Side-chain swaps in a minibinder against a Mor domain protein

A phenylalanine near the start of the target's chain sits against both a helix and several strands of the binder. The target is a Mor transcription activator domain-containing protein from Pasteurellaceae, and the binder is a 94-residue minibinder. None of these binders has been made or assayed; all structures and binding effects are computed.

Target sequence: MLSFKEFAYAFQSSVQEAEALGLKGEELSSKALKTFQFKCGGLNLYIPKWKSSHQTSDRDKAIIEEFNGINHTELAKKYGLSVQWIYSILRKSKKKQEKAQNETH

Starting binder sequence: HPPPIRYRLRIKLSKRLREIAEKSARDVRKEYGIEIESKSRGNIVEFYLLSMQDAITAYQLIHFKMVKYAKDLSASEVAKILADNVEGEEVIVN

Backbone model:
């Protein structure tokens, strides 16, 4: 498993590459984010592209709907995500449902 | 029920950059709706997120917000400082 520090260095490399192209401002940030996604192998990272993160992505909604309790690995392969990422999506959805019930002490 | 699990980013930063990171995290929370709780002590800032996915997303957004505030540093300089000093892991919170 990659440590967070390994992800951080991949991101640094992506920023450096975008700067080496002479990009600045929003062009720099857009290129760096795109480059980082490729460096992390296409599995594993959901990064908001051009959009507010206010909405759950359509991909995440589809994963939640398709989950049957035991198909984590199949979902990871289908959507190009790590199994860890699949667990994260499902855990977040489950907690949201439980919180909606009640929060009295 | 077991305690909530969070992904904690812990970053050792100068006082100046810590304050900028905290401000940047607030901007990210407001603009993107990402749930981020921050705590700081001395030269350490901690961000708690709901998942590693959220942590990776927030880290990159916080970086670019920090670049806007740290006018004496380039985007790659901020990225290097953060990468050299960040640790992340799942934690159980109270």
């Amino acid at each position: 498993m990659l440590s967070f520090k390994e992800f951080a260095y991949a991101f640094q490399s992506s920023v450096q590459e975008a700067e080496a192209l002479g990009l600045k401002g929003e062009e720099l940030s857009s290129k760096a984010l795109k480059t980082f996604q490729f460096k992390c192998g296409g599995l594993n990272l959901y990064i908001p592209k051009w959009k507010s993160s206010h909405q759950t992505s359509d991909r995440d909604k589809a994963i939640i709907e398709e989950f049957n309790g035991i198909n984590h690995t199949e979902l990871a392969k289908k959507y190009g995500l790590s199994v860890q990422w699949i667990y994260s999506i499902l855990r977040k959805s489950k907690k949201k449902q439980e919180k909606a019930q009640n929060e009295t002490h | 029920h077991p305690p909530p699990i969070r992904y904690r980013l812990r970053i050792k930063l100068s006082k100046r950059l810590r304050e900028i990171a905290e401000k940047s995290a607030r901007d990210v929370r407001k603009e993107y709706g990402i749930e981020i709780e921050s705590k700081s002590r001395g030269n350490i800032v901690e961000f708690y997120l709901l998942s590693m996915q959220d942590a990776i997303t927030a880290y990159q957004l916080i970086h670019f917000k920090m670049v806007k505030y740290a006018k004496d540093l380039s985007a790659s300089e901020v990225a290097k400082i953060l990468a050299d000093n960040v640790e992340g892991e799942e934690v159980i919170v109270n």

That phenylalanine is the target's Phe4. Binder helix 2 lies across it and the target's Phe7, Phe11 and Phe36, while binder helix 3 hydrogen-bonds to the target's Lys5, Tyr9 and Glu19. Every swap is in the binder, and each mutant is compared with the parent sequence, meaning the best design so far.

1. Is A75F good or bad for binding? Prediction: Bad. In helix 3, the binder's Ala75 makes a backbone hydrogen bond to the target's Glu19. Phe75 keeps it and rests against the target's Glu19 and Leu28, but the binder shifts: its Leu61 meets target Trp50, and its Phe64 leaves target Ala32. Making room for the ring may cost more than the added packing returns. The parent sequence is kept.

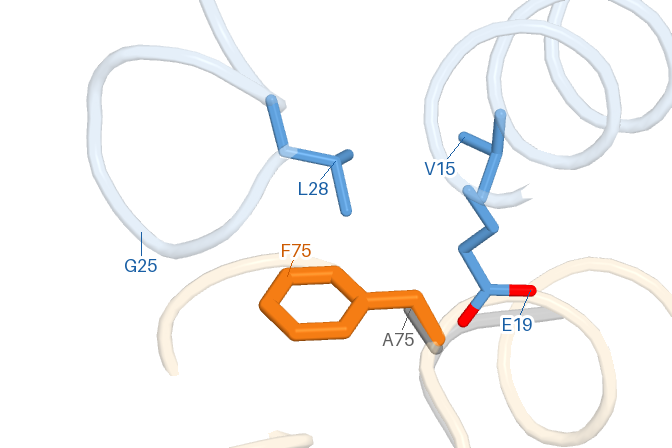
A75F, with the old side chain in gray, the new one in orange, and target residues Val15, Glu19, Gly25 and Leu28 in blue. The close-ups each come from a single predicted structure, whose polar contacts are dashed; a bond that most other predictions lack is treated as absent in the text.

2. Is binding gained or reduced with M52R and Q53D? Prediction: Neither; it is about unchanged. In helix 2, the binder's Met52 lies against the target's Phe4 and Phe7, whereas Arg52 contacts target Met1 and hydrogen-bonds to the backbone of target Leu2. The binder's Gln53 has no stable partner, and Asp53 only grazes target Asn44. The gains and losses seem to cancel, and neither swap is carried forward.

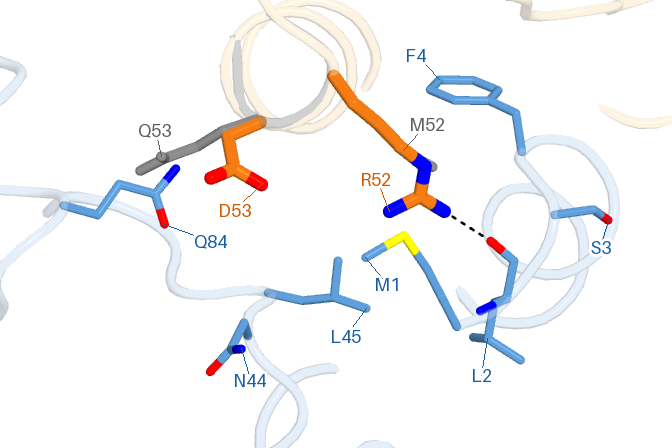
M52R and Q53D near target Met1, Leu2, Phe4 and Asn44, with the old binder overlaid on the new pose.

3. Is the Q60K mutant going to bind the target worse? Prediction: No, about equally. Although the binder's placement shifts, Lys60 touches the same target residues as Gln60: Phe11, Leu33 and Phe36. Both side chains have a hydrocarbon stem and a polar tip, so they probably offer this nonpolar patch much the same thing. Gln60 stays for this round.

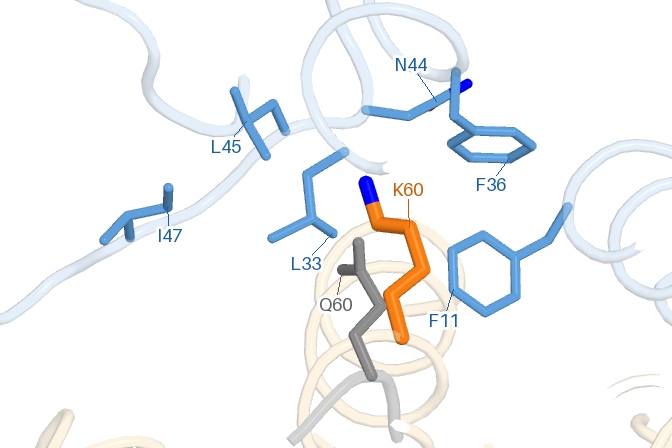
Q60K among target residues Phe11, Leu33, Phe36 and Leu45.

4. Does binding rise after M52Q? Prediction: No, it stays flat. The binder gives up Met52's packing against the target's Phe4 and Phe7, and Gln52 merely brushes target Met1 and Leu2. This suggests that the methionine adds little, perhaps because the binder's Ile56 also covers both rings. The parent sequence is unchanged.

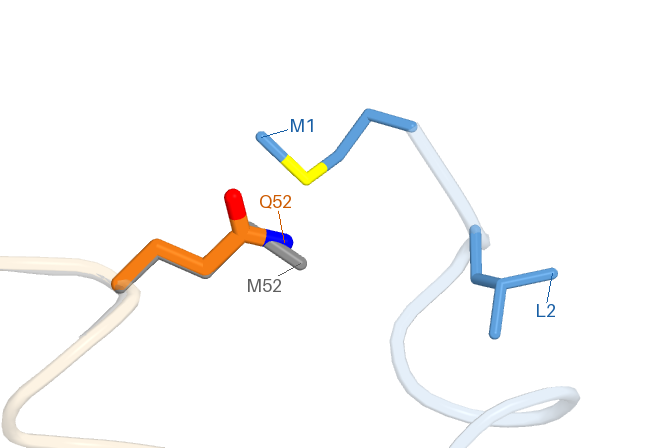
M52Q beside target Met1 and Leu2, with the old binder overlaid on the new pose.

5. Should I prioritize Y59F with S76T when choosing which binders to make? Prediction: Yes, prioritize it; binding is expected to rise. Like Tyr59, the binder's Phe59 sits against the target's Phe4, Ala8 and Phe11, but it brings no hydroxyl into these nonpolar surroundings. Thr76 retains Ser76's backbone and side-chain hydrogen bonds to target Glu19 and adds contact with target Gln16. The binder's Tyr32 also reaches target Pro48. Either swap could account for the gain, and both enter the parent sequence.

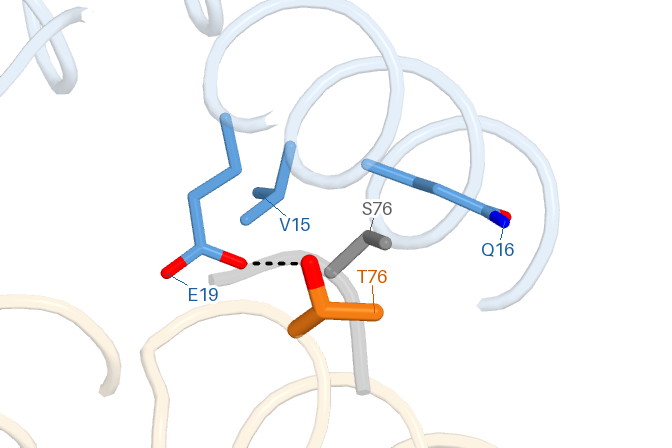
S76T with target residues Val15, Gln16 and Glu19.

6. Does H63M with A83M do anything to binding at all? Prediction: Yes, it weakens it greatly. The binder's His63 rests on target Phe11 and Val15, while its Ala83 fits against target Ala8 and Tyr9 and makes a backbone hydrogen bond to target Lys5. The mutant cannot be placed reliably, so its contacts are unknown. Methionine may be too long for the alanine's space, though losing the histidine could also matter. Both swaps are dropped.

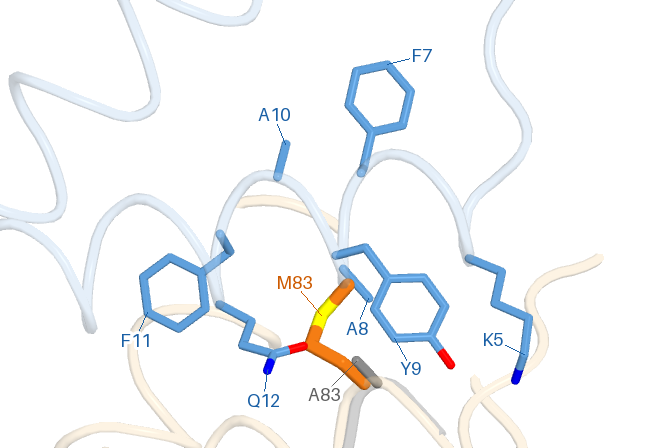
A83M near target Lys5, Ala8, Tyr9 and Gln12, with the mutant superimposed on the earlier design's pose.

7. Good or bad for binding: Q60I? Prediction: Good. The binder's Ile60 keeps Gln60's contacts with the target's Phe11 and Phe36 but leaves target Leu33. Elsewhere, binder Tyr32 gains target Ile47, and binder Phe59 loses target Phe11. A wholly nonpolar side chain probably suits these aromatic rings better than glutamine or lysine, whose tips are costly to remove from water. Ile60 joins the parent sequence.

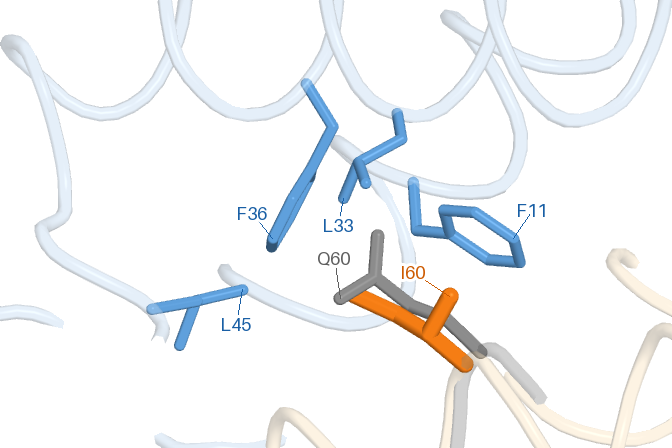
Q60I with target residues Phe11, Leu33, Phe36 and Leu45.

8. Is binding gained or reduced with Q53M and I60V? Prediction: Gained. The binder's Gln53 hardly reaches target Leu45, whereas Met53 settles against target Leu43. Val60, though smaller than Ile60, still meets target Phe11 and Phe36, and binder Tyr32 trades target Pro48 for Trp50. A wider hydrophobic surface on helix 2 is a plausible cause, but neither swap is tested alone. Both are carried forward.

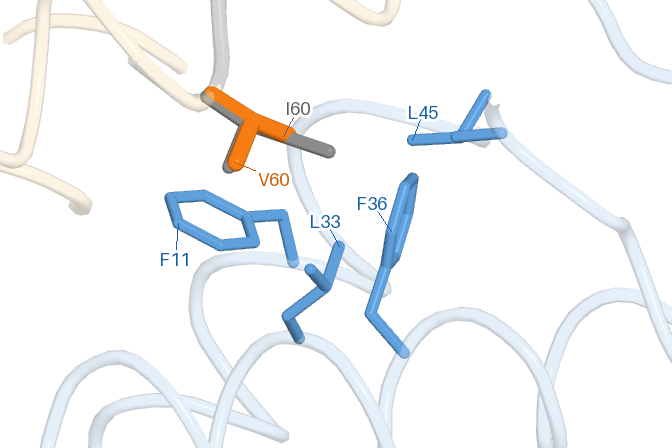
I60V near target Phe11, Leu33, Phe36 and Leu45, with the old binder overlaid on the new pose.

9. Is the mutant with A55Q and F64Y going to bind the target worse? Prediction: Yes, worse. The binder's Gln55 presses on target Phe4, which Ala55 only skims. Tyr64 keeps Phe64's contacts with target Ser29 and Trp50 but exchanges target Phe11 for Glu26. Although binder Phe59 regains Phe11, binder Tyr7 and Met52 lose Phe4, and Met52 also loses target Phe7. The glutamine may crowd its neighbors, or the hydroxyl may draw the ring toward polar surroundings. Neither swap is kept.

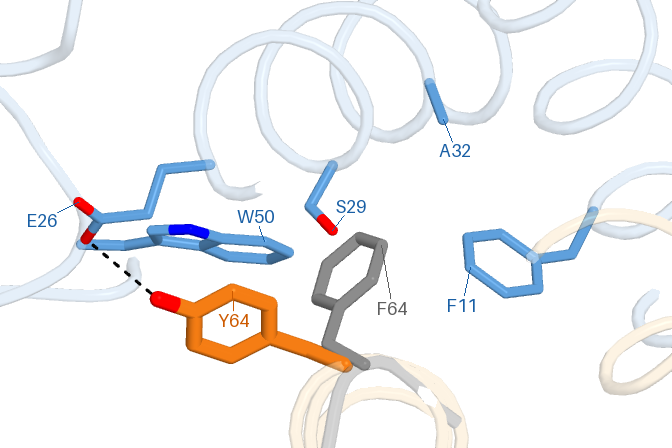
F64Y with target residues Phe11, Glu26, Ser29 and Trp50.

10. Can you determine whether binding rises after A83V and D84V? Prediction: It stays about flat. The binder's Val83 touches target Ala8 and Tyr9 as Ala83 does, and both positions keep their backbone hydrogen bonds to target Lys5. Val84 cannot reproduce Asp84's hydrogen bond to Tyr9, while binder Met52 gains target Ser3 and binder Phe59 gains target Phe11. The lost bond appears to be either minor or compensated. The parent sequence stands.

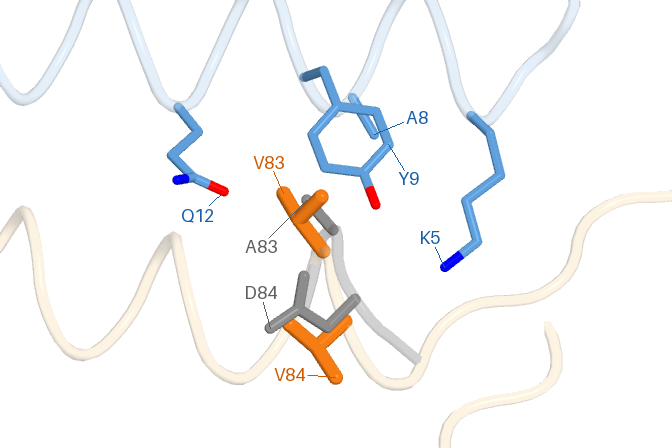
A83V and D84V beside target residues Lys5, Ala8, Tyr9 and Gln12.

11. Should I prioritize making the mutant with I56L and A79L? Prediction: No, deprioritize it; computed binding falls sharply. The binder's Ile56 spans the target's Phe4, Phe7, Phe36 and Leu45, but Leu56 holds only Phe4 and Phe7. Leu79 adds target Phe11 to Ala79's contacts with target Gln12 and Val15, while binder Lys80 loses Gln12. Different branching may leave a gap at position 56, and extra bulk at 79 may push helix 3 outward. The two effects cannot be separated here, and both swaps are discarded.

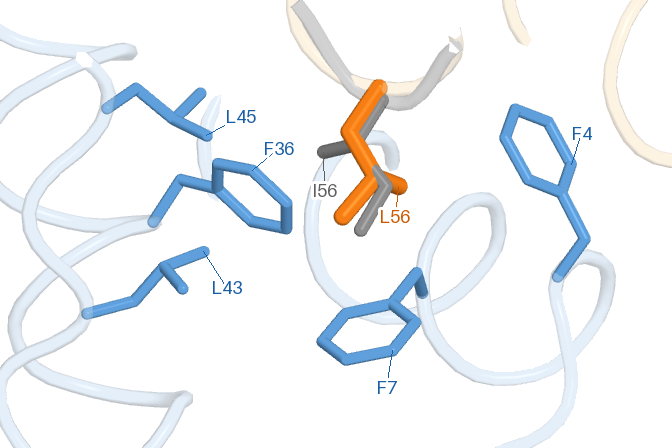
I56L among target residues Phe4, Phe7, Phe36, Leu43 and Leu45.

12. Do L61W and A79K together do anything to binding? Prediction: Yes, they weaken it severely. In the parent sequence, Leu61 lies against target Ile47 and Trp50, and Ala79 against target Gln12 and Val15. No dependable arrangement emerges for the mutant, so new contacts cannot explain the result. Tryptophan may be too bulky, or lysine may force a long, charged side chain into a tight space. The parent sequence is retained.

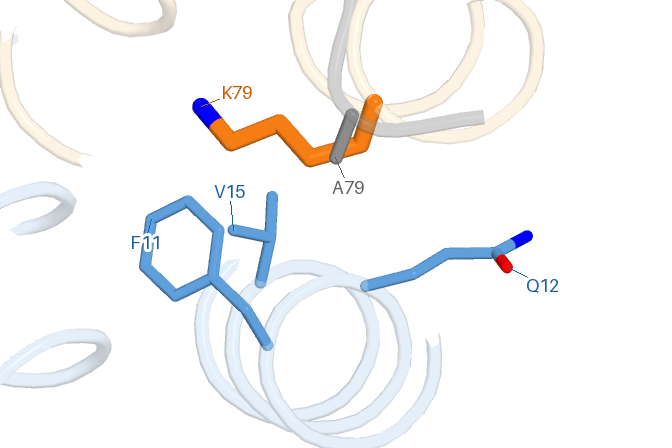
A79K with target residues Phe11, Gln12 and Val15.

13. Is A79Q good or bad for binding? Prediction: Bad. The binder's Gln79 keeps Ala79's contact with target Gln12, trades target Val15 for Phe11, and hydrogen-bonds to the backbone of target Ala8. However, binder Tyr32 and Leu61 lose target Trp50, and binder Lys80 loses Gln12. This single swap suggests that a larger residue here disturbs the wider fit, consistent with the leucine and lysine mutants. Ala79 stays.

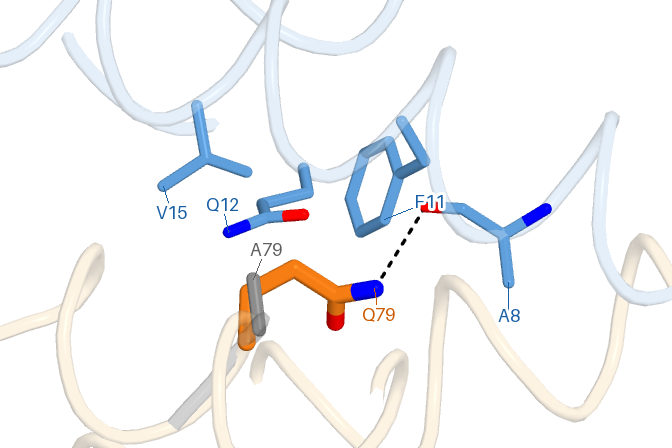
A79Q beside target residues Ala8, Phe11, Gln12 and Val15.

14. Is binding gained or reduced with Y7R and Y32P? Prediction: Reduced. The binder's Tyr7, in strand 1, leans on target Phe4, whereas Arg7 finds no lasting contact. In helix 1, binder Tyr32 meets target Ile47 and Trp50, but Pro32 reaches only target Pro48. Losing either aromatic ring could be responsible, and proline may also strain the helix. Neither swap goes forward.

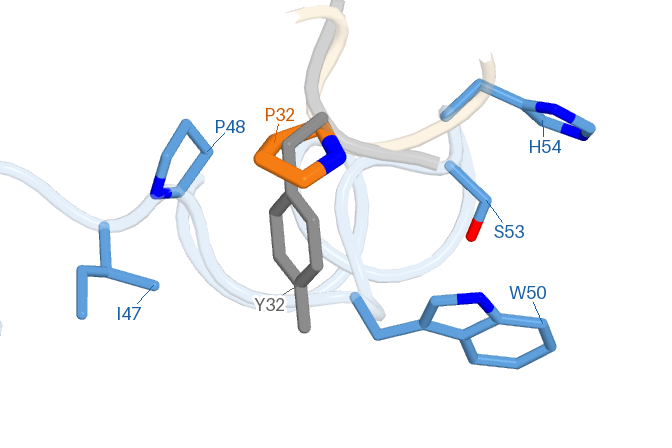
Y32P near target residues Ile47, Pro48 and Trp50.

15. Will the mutant carrying F59K and G88F bind the target worse? Prediction: Yes, far worse. The binder's Phe59 nestles against target Phe4 and Ala8, and its Gly88, in strand 4, lies just within reach of Phe4. The mutant's placement is too uncertain to assign contacts. Burying a charge at position 59 is a possible cause, as is putting a large ring where glycine has no side chain. The parent sequence remains.

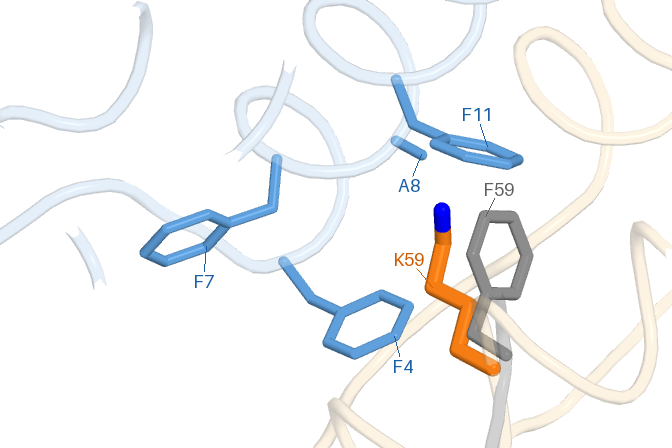
F59K near target Phe4, Phe7, Ala8 and Phe11, with the mutant superimposed on the earlier design's pose.

16. Does binding rise after E31H? Prediction: No, it stays about level. The binder's Glu31, in helix 1, only glances off target Lys49 and Ser53, while His31 hydrogen-bonds to Ser53. A bond at the edge of an interface probably earns little, since water can satisfy the same groups. Glu31 is kept.

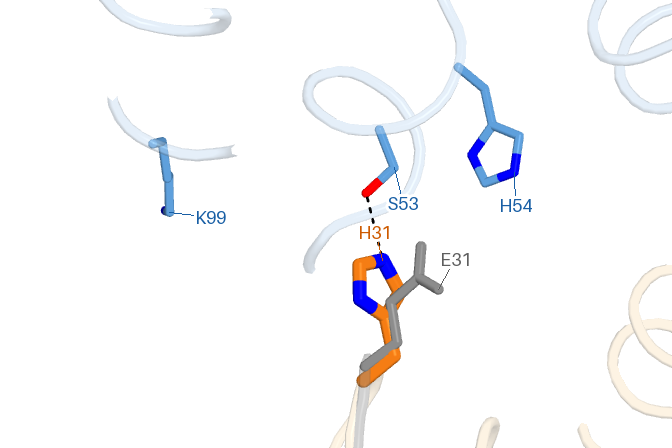
E31H with target residues Ser53, His54 and Lys99.

17. Should M52Y with F64W be a priority among binders to make? Prediction: No, deprioritize it; modelled binding falls. The binder's Tyr52 keeps Met52's contact with target Phe7 and hydrogen-bonds to the backbone of target Leu2, but loses target Phe4. Trp64 keeps Phe64's contacts with target Phe11 and Ser29 and gains target Val15 and Leu28 at the expense of Trp50. Binder Ala75 and Ala79 lose Leu28 and Val15, respectively, so the larger ring may be displacing helix 3, although Tyr52 could share the blame. Both swaps are set aside.

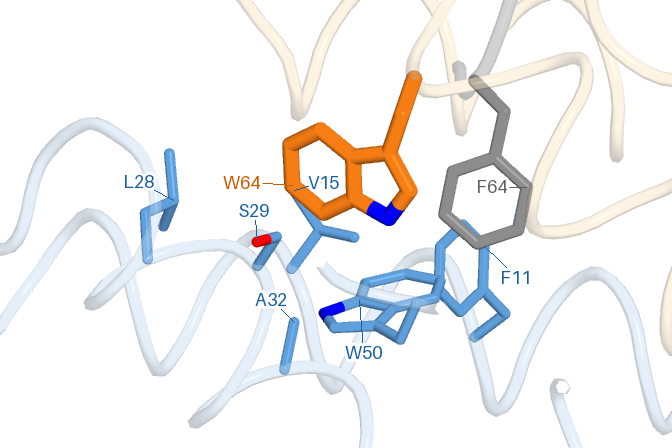
F64W among target residues Phe11, Val15, Leu28, Ser29 and Trp50.

The best design overall is mutant 8, which differs from the start by Q53M, Y59F, Q60V and S76T. It is predicted to bind far better than the starting binder, and its interface is modelled with confidence.

Final binder sequence: HPPPIRYRLRIKLSKRLREIAEKSARDVRKEYGIEIESKSRGNIVEFYLLSMMDAITAFVLIHFKMVKYAKDLSATEVAKILADNVEGEEVIVN

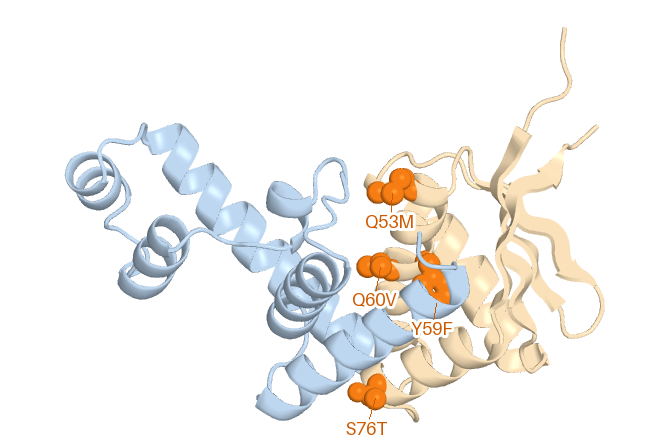
The whole final complex, with the target in pale blue, the binder in pale orange and the side chains that differ from the start as orange spheres.

For this target, the predictions favor a largely nonpolar face on binder helix 2. Ile56, Phe59, Val60, His63 and Phe64 together cover the target's Phe4, Phe7, Phe11 and Phe36, and binder Met53 extends the face to target Leu43. The clearest evidence is at position 60, where a branched hydrophobic residue is favored over glutamine or lysine. Around this core, the binder's Tyr7, Leu9 and Val86 enclose target Phe4, and its Tyr32 and Leu61 cover target Ile47 and Trp50.

Along binder helix 3, the predictions favor small side chains: alanine at 75 and 79, alanine or valine at 83, and a residue such as threonine at 76 that can hydrogen-bond to target Glu19. Binder positions 31, 52 and 84 tolerate some change without a predicted gain.

The predictions argue most directly against bulk at binder positions 75 and 79. Paired swaps also suggest caution with larger rings at 61 and 64, leucine at 56, a charge at 59, methionines at 63 and 83, and removal of the tyrosines at 7 and 32. A swap that adds a local contact is often disfavored when it costs packing elsewhere.